# Replacements in a nanobody against a DUF952 domain-containing protein

The target was a DUF952 domain-containing protein from Chloroflexota: MGIILHITSQATWEAARAAGSYQADTLATEGFIHCSTPTQVIGVANGRFRGQTGLTLLCIEETRVRAAVRYEDCDETGQQFPHIYGPLNLDAVTQALPFPPQADGTFALPPLVPSQRGDEAA

The starting nanobody, numbered sequentially along its chain, was: QVQLVESGGGLVQPGGSLRLSCVASGFTLSRGIMNWFRQAPGKEREFVAGVKLWNGNTYYADSVKGRFTVSRDDAKNTVYLQMNSLKPEDTGVYYCKRSLWLTGEDLWGQGTQVTVSS

In silico complex, binder last:
Amino acid sequence: MGIILHITSQATWEAARAAGSYQADTLATEGFIHCSTPTQVIGVANGRFRGQTGLTLLCIEETRVRAAVRYEDCDETGQQFPHIYGPLNLDAVTQALPFPPQADGTFALPPLVPSQRGDEAA
Amino acid sequence: QVQLVESGGGLVQPGGSLRLSCVASGFTLSRGIMNWFRQAPGKEREFVAGVKLWNGNTYYADSVKGRFTVSRDDAKNTVYLQMNSLKPEDTGVYYCKRSLWLTGEDLWGQGTQVTVSS
């Protein structure tokens, strides 16, 4: 278990901070919040979010999530993605990072915790 | 080449029933999520019910729980919405939508009119 990632808009994240929990629109229409592992997230970003601005990348400590986390292959791609089946408690979110597209509209993974200058012991 | 076509709408009295169909062409009902939405005149489109195509689990808006049922027939590549105990508030154009996560592709049908009138 480790860090899982969620792409959302800055506006949605700000509203969640004010409300005290994060509830993606997909909770109503799918029953869970879509997440990705660090190795999966750029593929999702480039496929779903290409060129979009105003995005925030939430870094989530999976063991702190109160709702059930299930790994599922909803698109039958051979990859299992983490899904949070309920509201996301904010104390599970360890970072909220700006997530802008690059000049060509694709995304690069920003430094994650503990991403200090050149100190990558973990 | 891919499309969704809804049918089965019509005029019905309060308390009546209708069964809507959403027929998929160009793909099979094994990937992603199929949702039903509805839109009354002058209002925003709202979620009604859906099914996770990879495992068959169904889910419903509170306003339709116990009255509406989603089912599927894979041999006919069709998802159904059985609507029972219809109310005037259920009036609107009903749309089906298939969503894939990894690509962000949404596919909408053209909609079918449901009118519940006393």
């Amino acid at each position: 278990m480790g860090i899982i990632l969620h792409i959302t808009s800055q506006a949605t994240w700000e509203a969640a901070r004010a409300a005290g929990s994060y509830q993606a629109d997909t909770l109503a229409t799918e029953g869970f919040i879509h997440c990705s592992t660090p190795t999966q997230v750029i593929g999702v970003a480039n496929g779903r979010f290409r060129g979009q601005t105003g995005l925030t990348l939430l870094c989530i400590e999976e063991t702190r999530v109160r709702a059930a986390v299930r790994y599922e292959d909803c698109d039958e791609t051979g990859q299992q993605f983490p899904h949070i089946y309920g509201p996301l408690n904010l104390d599970a979110v360890t970072q909220a990072l700006p997530f802008p597209p690059q000049a060509d509209g694709t995304f690069a993974l920003p430094p994650l915790v503990p991403s200090q200058r050149g100190d990558e012991a973990a | 080449q891919v499309q969704l076509v809804e049918s089965g709408g019509g005029l019905v009295q309060p308390g009546g029933s209708l069964r809507l169909s959403c027929v998929a062409s160009g793909f099979t009902l094994s990937r992603g999520i199929m949702n039903w939405f509805r839109q009354a005149p002058g209002k925003e489109r709202e979620f009604v019910a859906g099914v996770k195509l990879w495992n068959g689990n169904t889910y419903y808006a509170d306003s339709v729980k116990g009255r509406f049922t989603v089912s599927r027939d894979d041999a006919k590549n069709t998802v159904y919405l059985q609507m029972n105990s219809l109310k005037p508030e259920d009036t609107g154009v009903y749309y089906c939508k298939r969503s894939l996560w990894l690509t962000g592709e949404d596919l909408w049908g053209q909609g079918t009119q449901v009118t519940v009138s006393s």

All structures and effects on binding were computed rather than measured.

## K52R

The predicted grip of the K52R variant on the target tightened greatly. In CDR2, lysine had contacted target F32 and hydrogen-bonded to Y85. Arginine lay against both rings and bonded to the target's E30 backbone, a combination its flat guanidinium group probably suits. Binder S30 and W54 also gained hydrogen bonds to target E76 and E72, respectively. This variant became the reference, the best design so far and the basis for further trials.

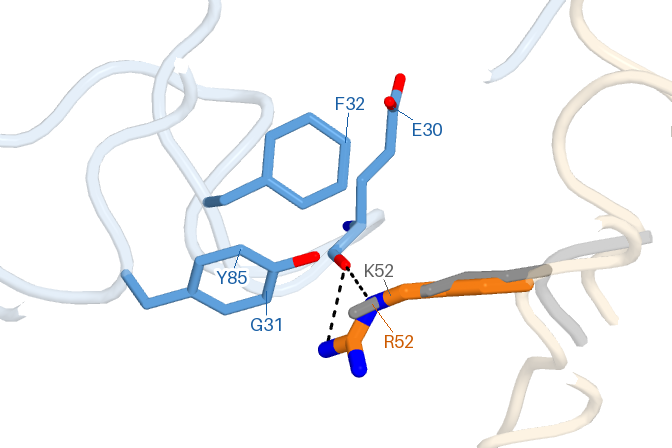
K52R, with the old side chain gray, the new one orange, and target E30, F32 and Y85 blue. Throughout, dashed lines are the polar contacts of just the one model drawn; the discussion ignores those that don't recur across predictions.

## G32K, W101Y and L102Y

Introduced into the reference, G32K, W101Y and L102Y produced a loss in predicted binding. In CDR1, K32 traded glycine's backbone hydrogen bond with target C74 for a salt bridge to E76. In CDR3, Y101 lost a backbone bond to target R48, while Y102 bonded to target H34, C35 and H83. The new contacts apparently did not repay those lost.

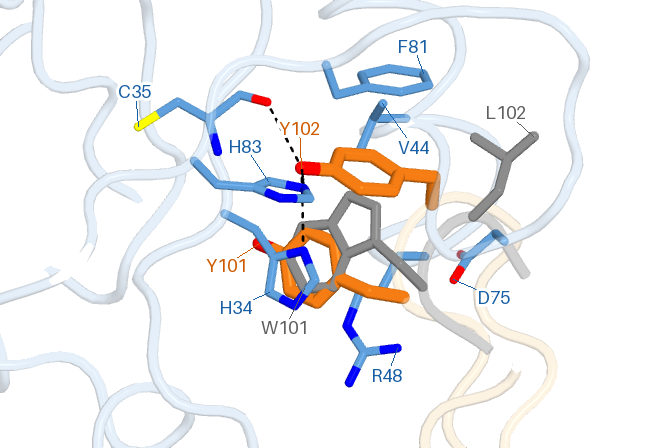
L102Y and W101Y with target H34, C35, R48 and H83.

## L100R, W101Y and G104W

With L100R, W101Y and G104W in CDR3, the nanobody was predicted to bind more loosely. R100 formed a salt bridge with target D75 but lost leucine's backbone bond to R48. Y101 kept tryptophan's contacts, and W104 settled against target R48. These contacts did not clearly explain the decline.

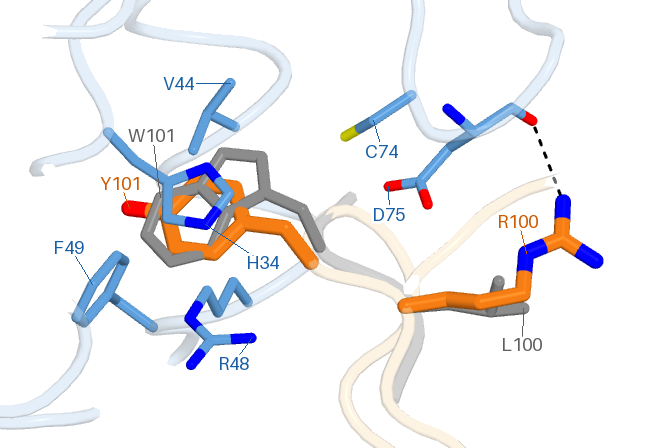
W101Y and L100R with target H34, V44, R48 and D75.

## R52F, N55S and D106E

R52F, N55S and D106E yielded a binder expected to grip far less firmly than the reference. It could not be placed reliably on the target. Binder N55 and D106 had made little or no contact, so losing R52 was a plausible cause, though this trial did not isolate it.

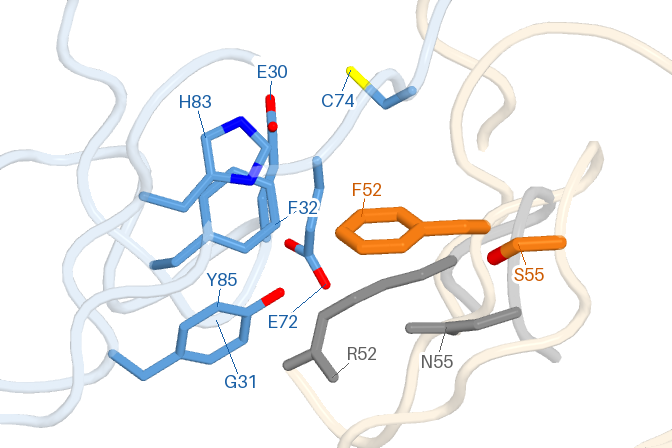
R52F and N55S with target E30, F32, E72 and Y85.

## G104M

The G104M variant's affinity was estimated to be close to that of the reference. Methionine in CDR3 rested against target R48, which glycine had only grazed. The added contact seemed to matter little, and the replacement was not kept.

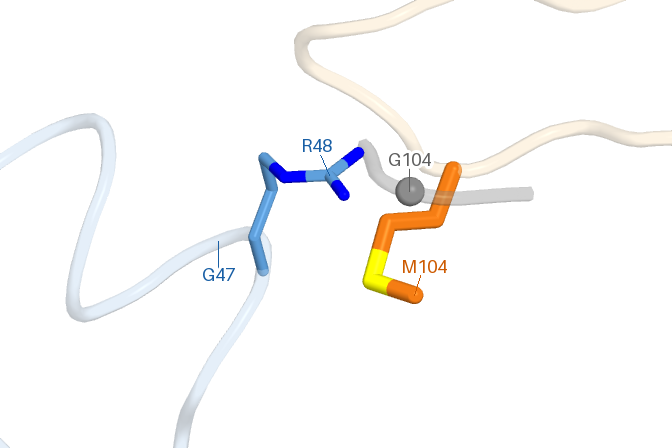
G104M with target G47 and R48.

## I33V and N57G

I33V and N57G rendered the binder more potent in the prediction, and both entered the reference. The smaller V33 in CDR1 retained isoleucine's contact with target E30, while position 57 in CDR2 had no stable contact before or after. Binder N55 gained a hydrogen bond to target E72, perhaps because glycine let the loop adjust, but neither replacement was tested alone.

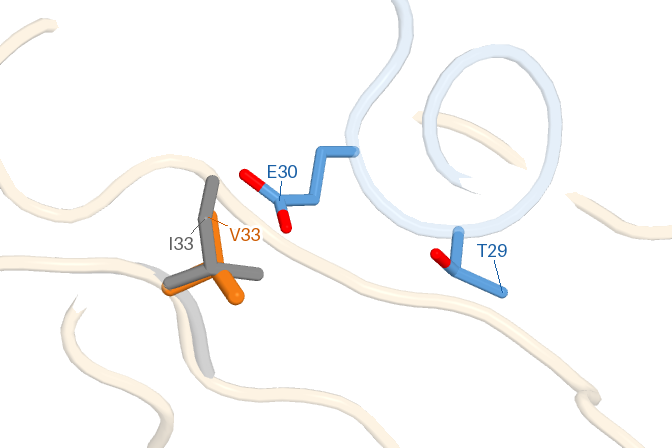
I33V with target T29 and E30.

## S30R

The modelled grip of the S30R variant neither tightened nor loosened appreciably, so the reference stood. In CDR1, serine's hydrogen bond to target E76 gave way to packing and a salt bridge. The cost of desolvating and ordering arginine may have offset the attraction.

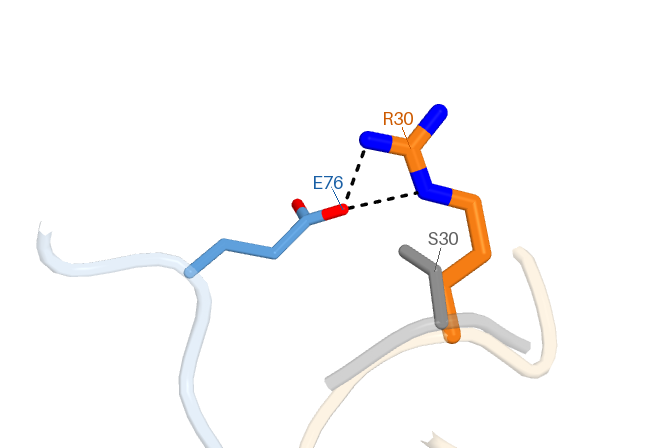
S30R with target E76.

## S30H, G104M and D106E

Together, S30H, G104M and D106E produced a gain in predicted binding and were carried forward. H30 kept a hydrogen bond to target E76 and added packing against it, M104 met target R48, and E106, like the aspartate before it, made no lasting contact. G104M alone had been neutral earlier, suggesting that the gain required at least one of the other replacements.

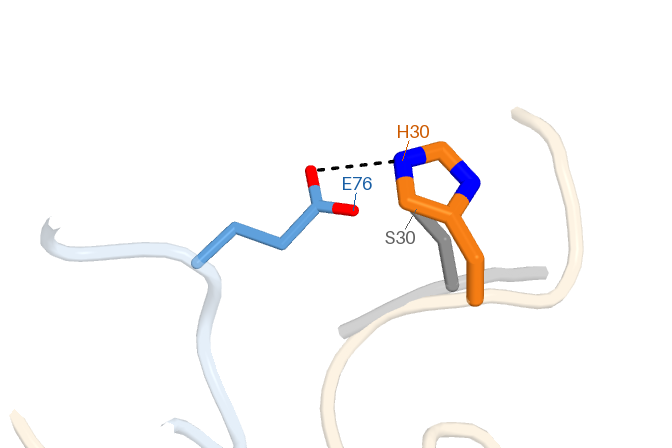
S30H with target E76.

## V33R and L100K

With V33R and L100K, the nanobody was predicted to bind far more loosely. R33 added salt bridges to target E30 and D75, and K100 stayed against D75 as leucine had. However, binder H30 lost target E76, and binder Y59 lost its bond to the T29 backbone. Fitting long, charged side chains here may have displaced other parts of the interface.

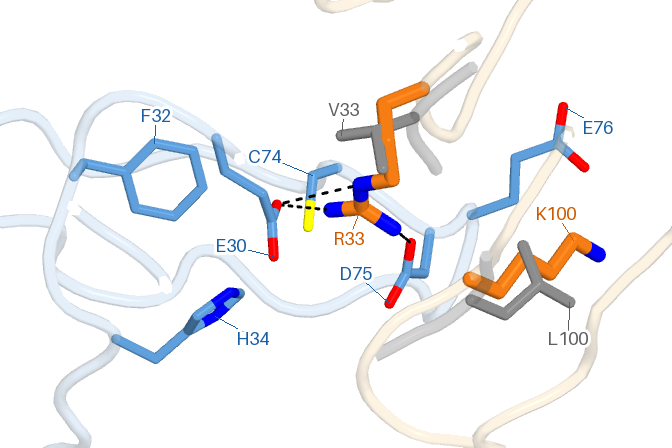
V33R and L100K with target E30, D75 and E76.

## G57Y

G57Y yielded a binder computed to grip less firmly than the reference. Neither residue engaged the target steadily, yet the binder's neighbouring W54 and N55 both lost hydrogen bonds to target E72. This supported an indirect role for glycine in shaping CDR2.

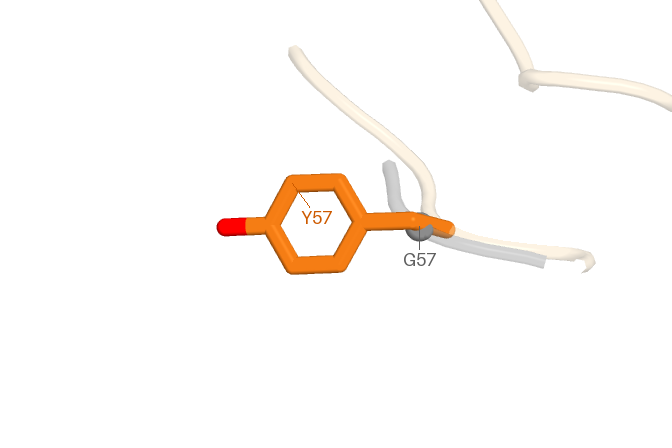
G57Y, with no target residue near enough to draw.

## R31V, N35S and Y59L

The affinity of the variant carrying R31V, N35S and Y59L was estimated to be lower than that of the reference. V31 preserved packing against target D75 and E76. S35 in CDR1 and L59 in CDR2, however, each lost a hydrogen bond to the target's T29 backbone. Serine was probably too short, and leucine lacks tyrosine's hydroxyl. Binder H30 also parted from target E76.

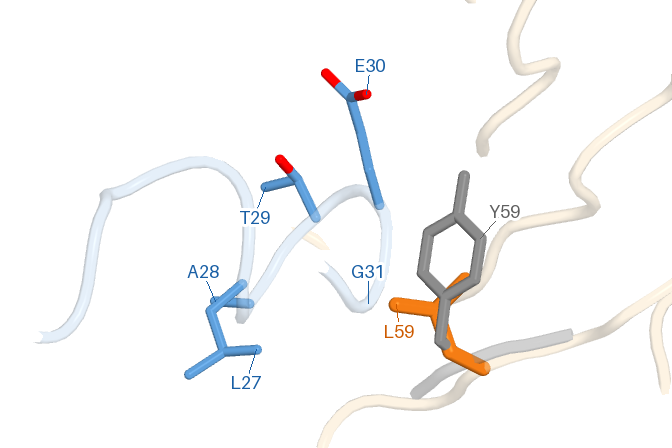
Y59L with target T29 and E30.

## W101R

W101R rendered the binder far less potent in the prediction. Tryptophan had lain against target H34, V44, R48 and F81. Arginine retained H34 and F81 and added hydrogen bonds to target C35 and S36, but gave up packing against V44 and R48. Binder L102 also lost target V44. Polar bonds apparently could not substitute for the broad indole ring.

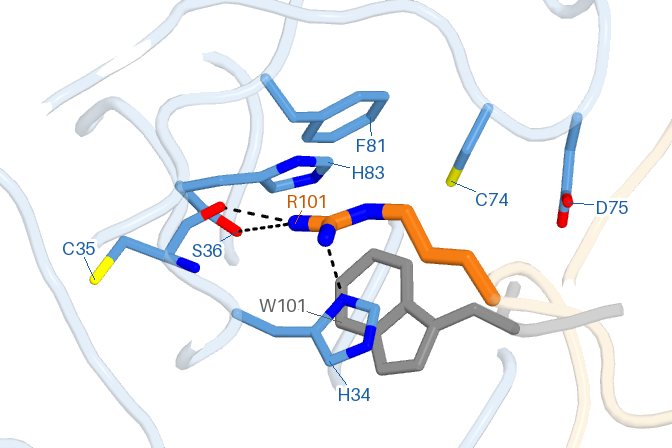
W101R with target H34, C35, S36 and F81.

## V33Y, W101V and M104Y

With V33Y, W101V and M104Y, the predicted grip loosened greatly. Y33 added a hydrogen bond to target E30 and Y104 remained against target R48, but the small V101 touched only target C74 and D75, abandoning tryptophan's packing partners. Binder N35 and Y59 also lost their bonds to target T29. Either disruption could have contributed.

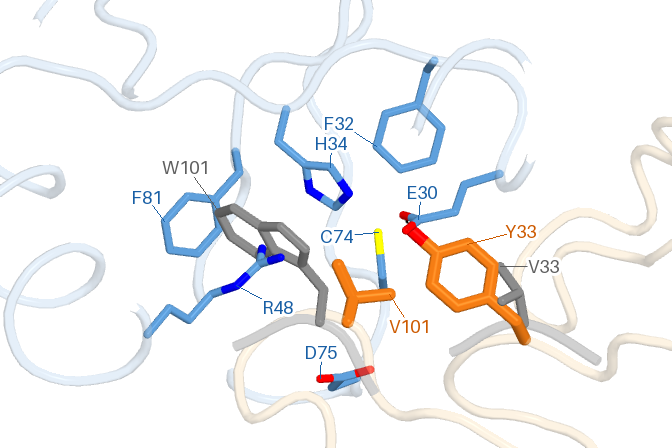
W101V and V33Y with target E30, H34, C74 and D75.

## R52N

Introduced into the reference, R52N produced a large loss in computed binding. Asparagine kept the bond to the target's E30 backbone but no longer lay against F32 and Y85, and binder N35, W54 and N55 lost hydrogen bonds. Arginine's value therefore seemed to depend on its reach and aromatic packing, beyond that backbone bond.

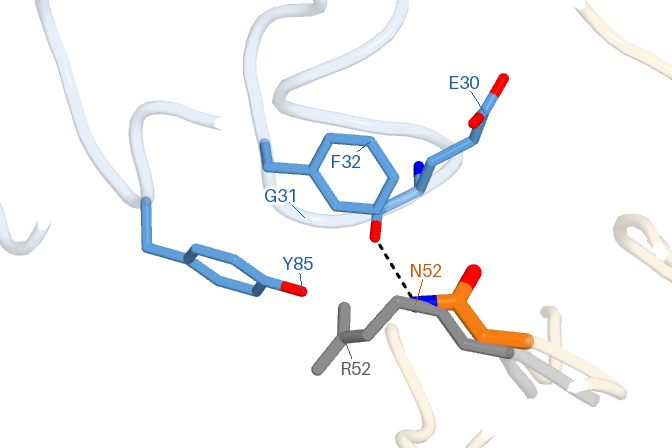
R52N with target E30, F32 and Y85.

## G32S, R52T and L100I

Carrying G32S, R52T and L100I, the nanobody was expected to bind far more loosely. S32 lost glycine's backbone bond to target C74, and T52, like asparagine, held the target's E30 backbone without packing against F32 or Y85. I100 preserved contact with target D75. The losses at positions 32 and 52 were both plausible causes.

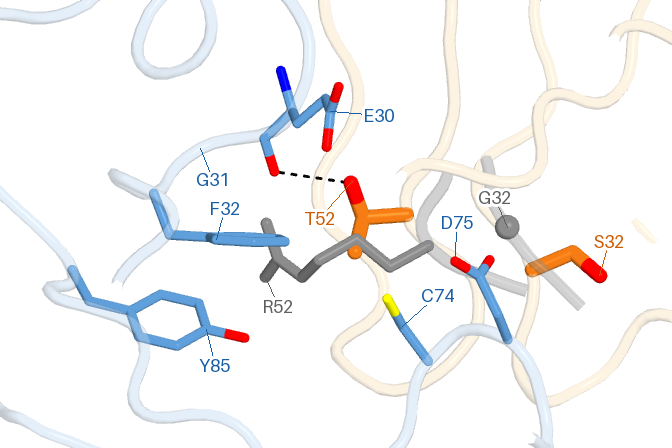
R52T and G32S with target E30, F32, C74 and Y85.

## W54G

W54G yielded a binder predicted to grip far less firmly. This CDR2 tryptophan had covered target F32, E72 and C74 and hydrogen-bonded to E72. Glycine kept none of these contacts, suggesting that the ring was a principal anchor.

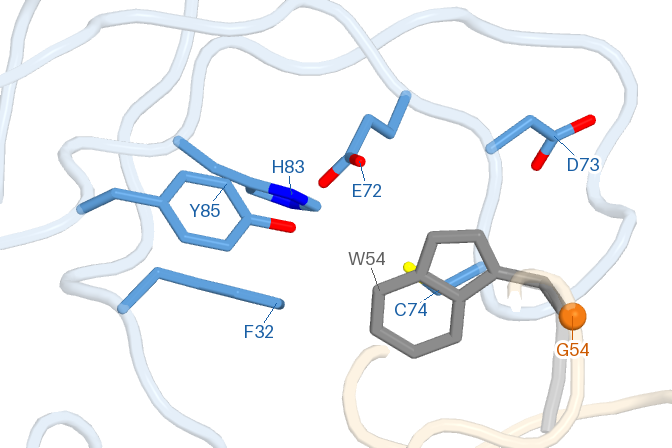
W54G with target F32, E72 and C74.

## V33T, W54G and L100S

The affinity of the variant carrying V33T, W54G and L100S was estimated to be far below that of the reference. No reliable binding arrangement emerged, so new contacts could not be assigned. W54G alone had been severely damaging, which left unresolved the effect of placing polar side chains where valine and leucine had met target E30 and D75.

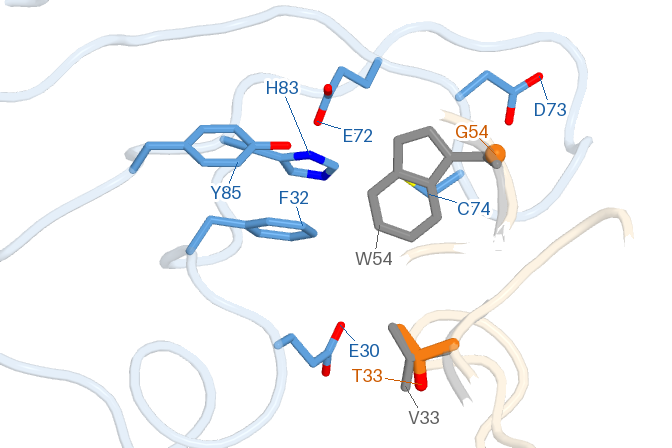
W54G and V33T with target E30, F32, E72 and C74.

## The resulting design and the target's preferences

The best design combined S30H, I33V, K52R, N57G, G104M and D106E, and was predicted to bind far better than the starting nanobody, through a confidently modelled interface.

Its sequence was: QVQLVESGGGLVQPGGSLRLSCVASGFTLHRGVMNWFRQAPGKEREFVAGVRLWNGGTYYADSVKGRFTVSRDDAKNTVYLQMNSLKPEDTGVYYCKRSLWLTMEELWGQGTQVTVSS

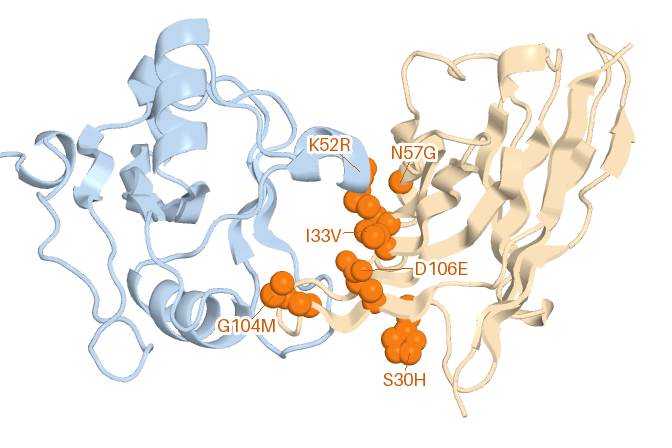
The final complex, with the target pale blue, the binder pale orange and the replaced side chains as orange spheres.

The predictions favored three binder anchors: arginine at 52 against target E30, F32 and Y85, tryptophan at 54 against target F32, E72 and C74, and tryptophan at 101 against target H34, V44, R48 and F81. They also preferred glycine to tyrosine at 57, despite its lack of steady contact.

With less certainty, because these positions changed in groups, they favored glycine at 32 for backbone pairing with target C74, compact valine at 33, leucines at 100 and 102, and hydrogen-bond donors at 35 and 59 that reach target T29. Positions 30 and 104 were more tolerant. The predictions disfavored shrinking the anchors or exchanging the ring at 101 for a charged side chain, and no variant that added a salt bridge improved predicted binding, despite the acidic target surface.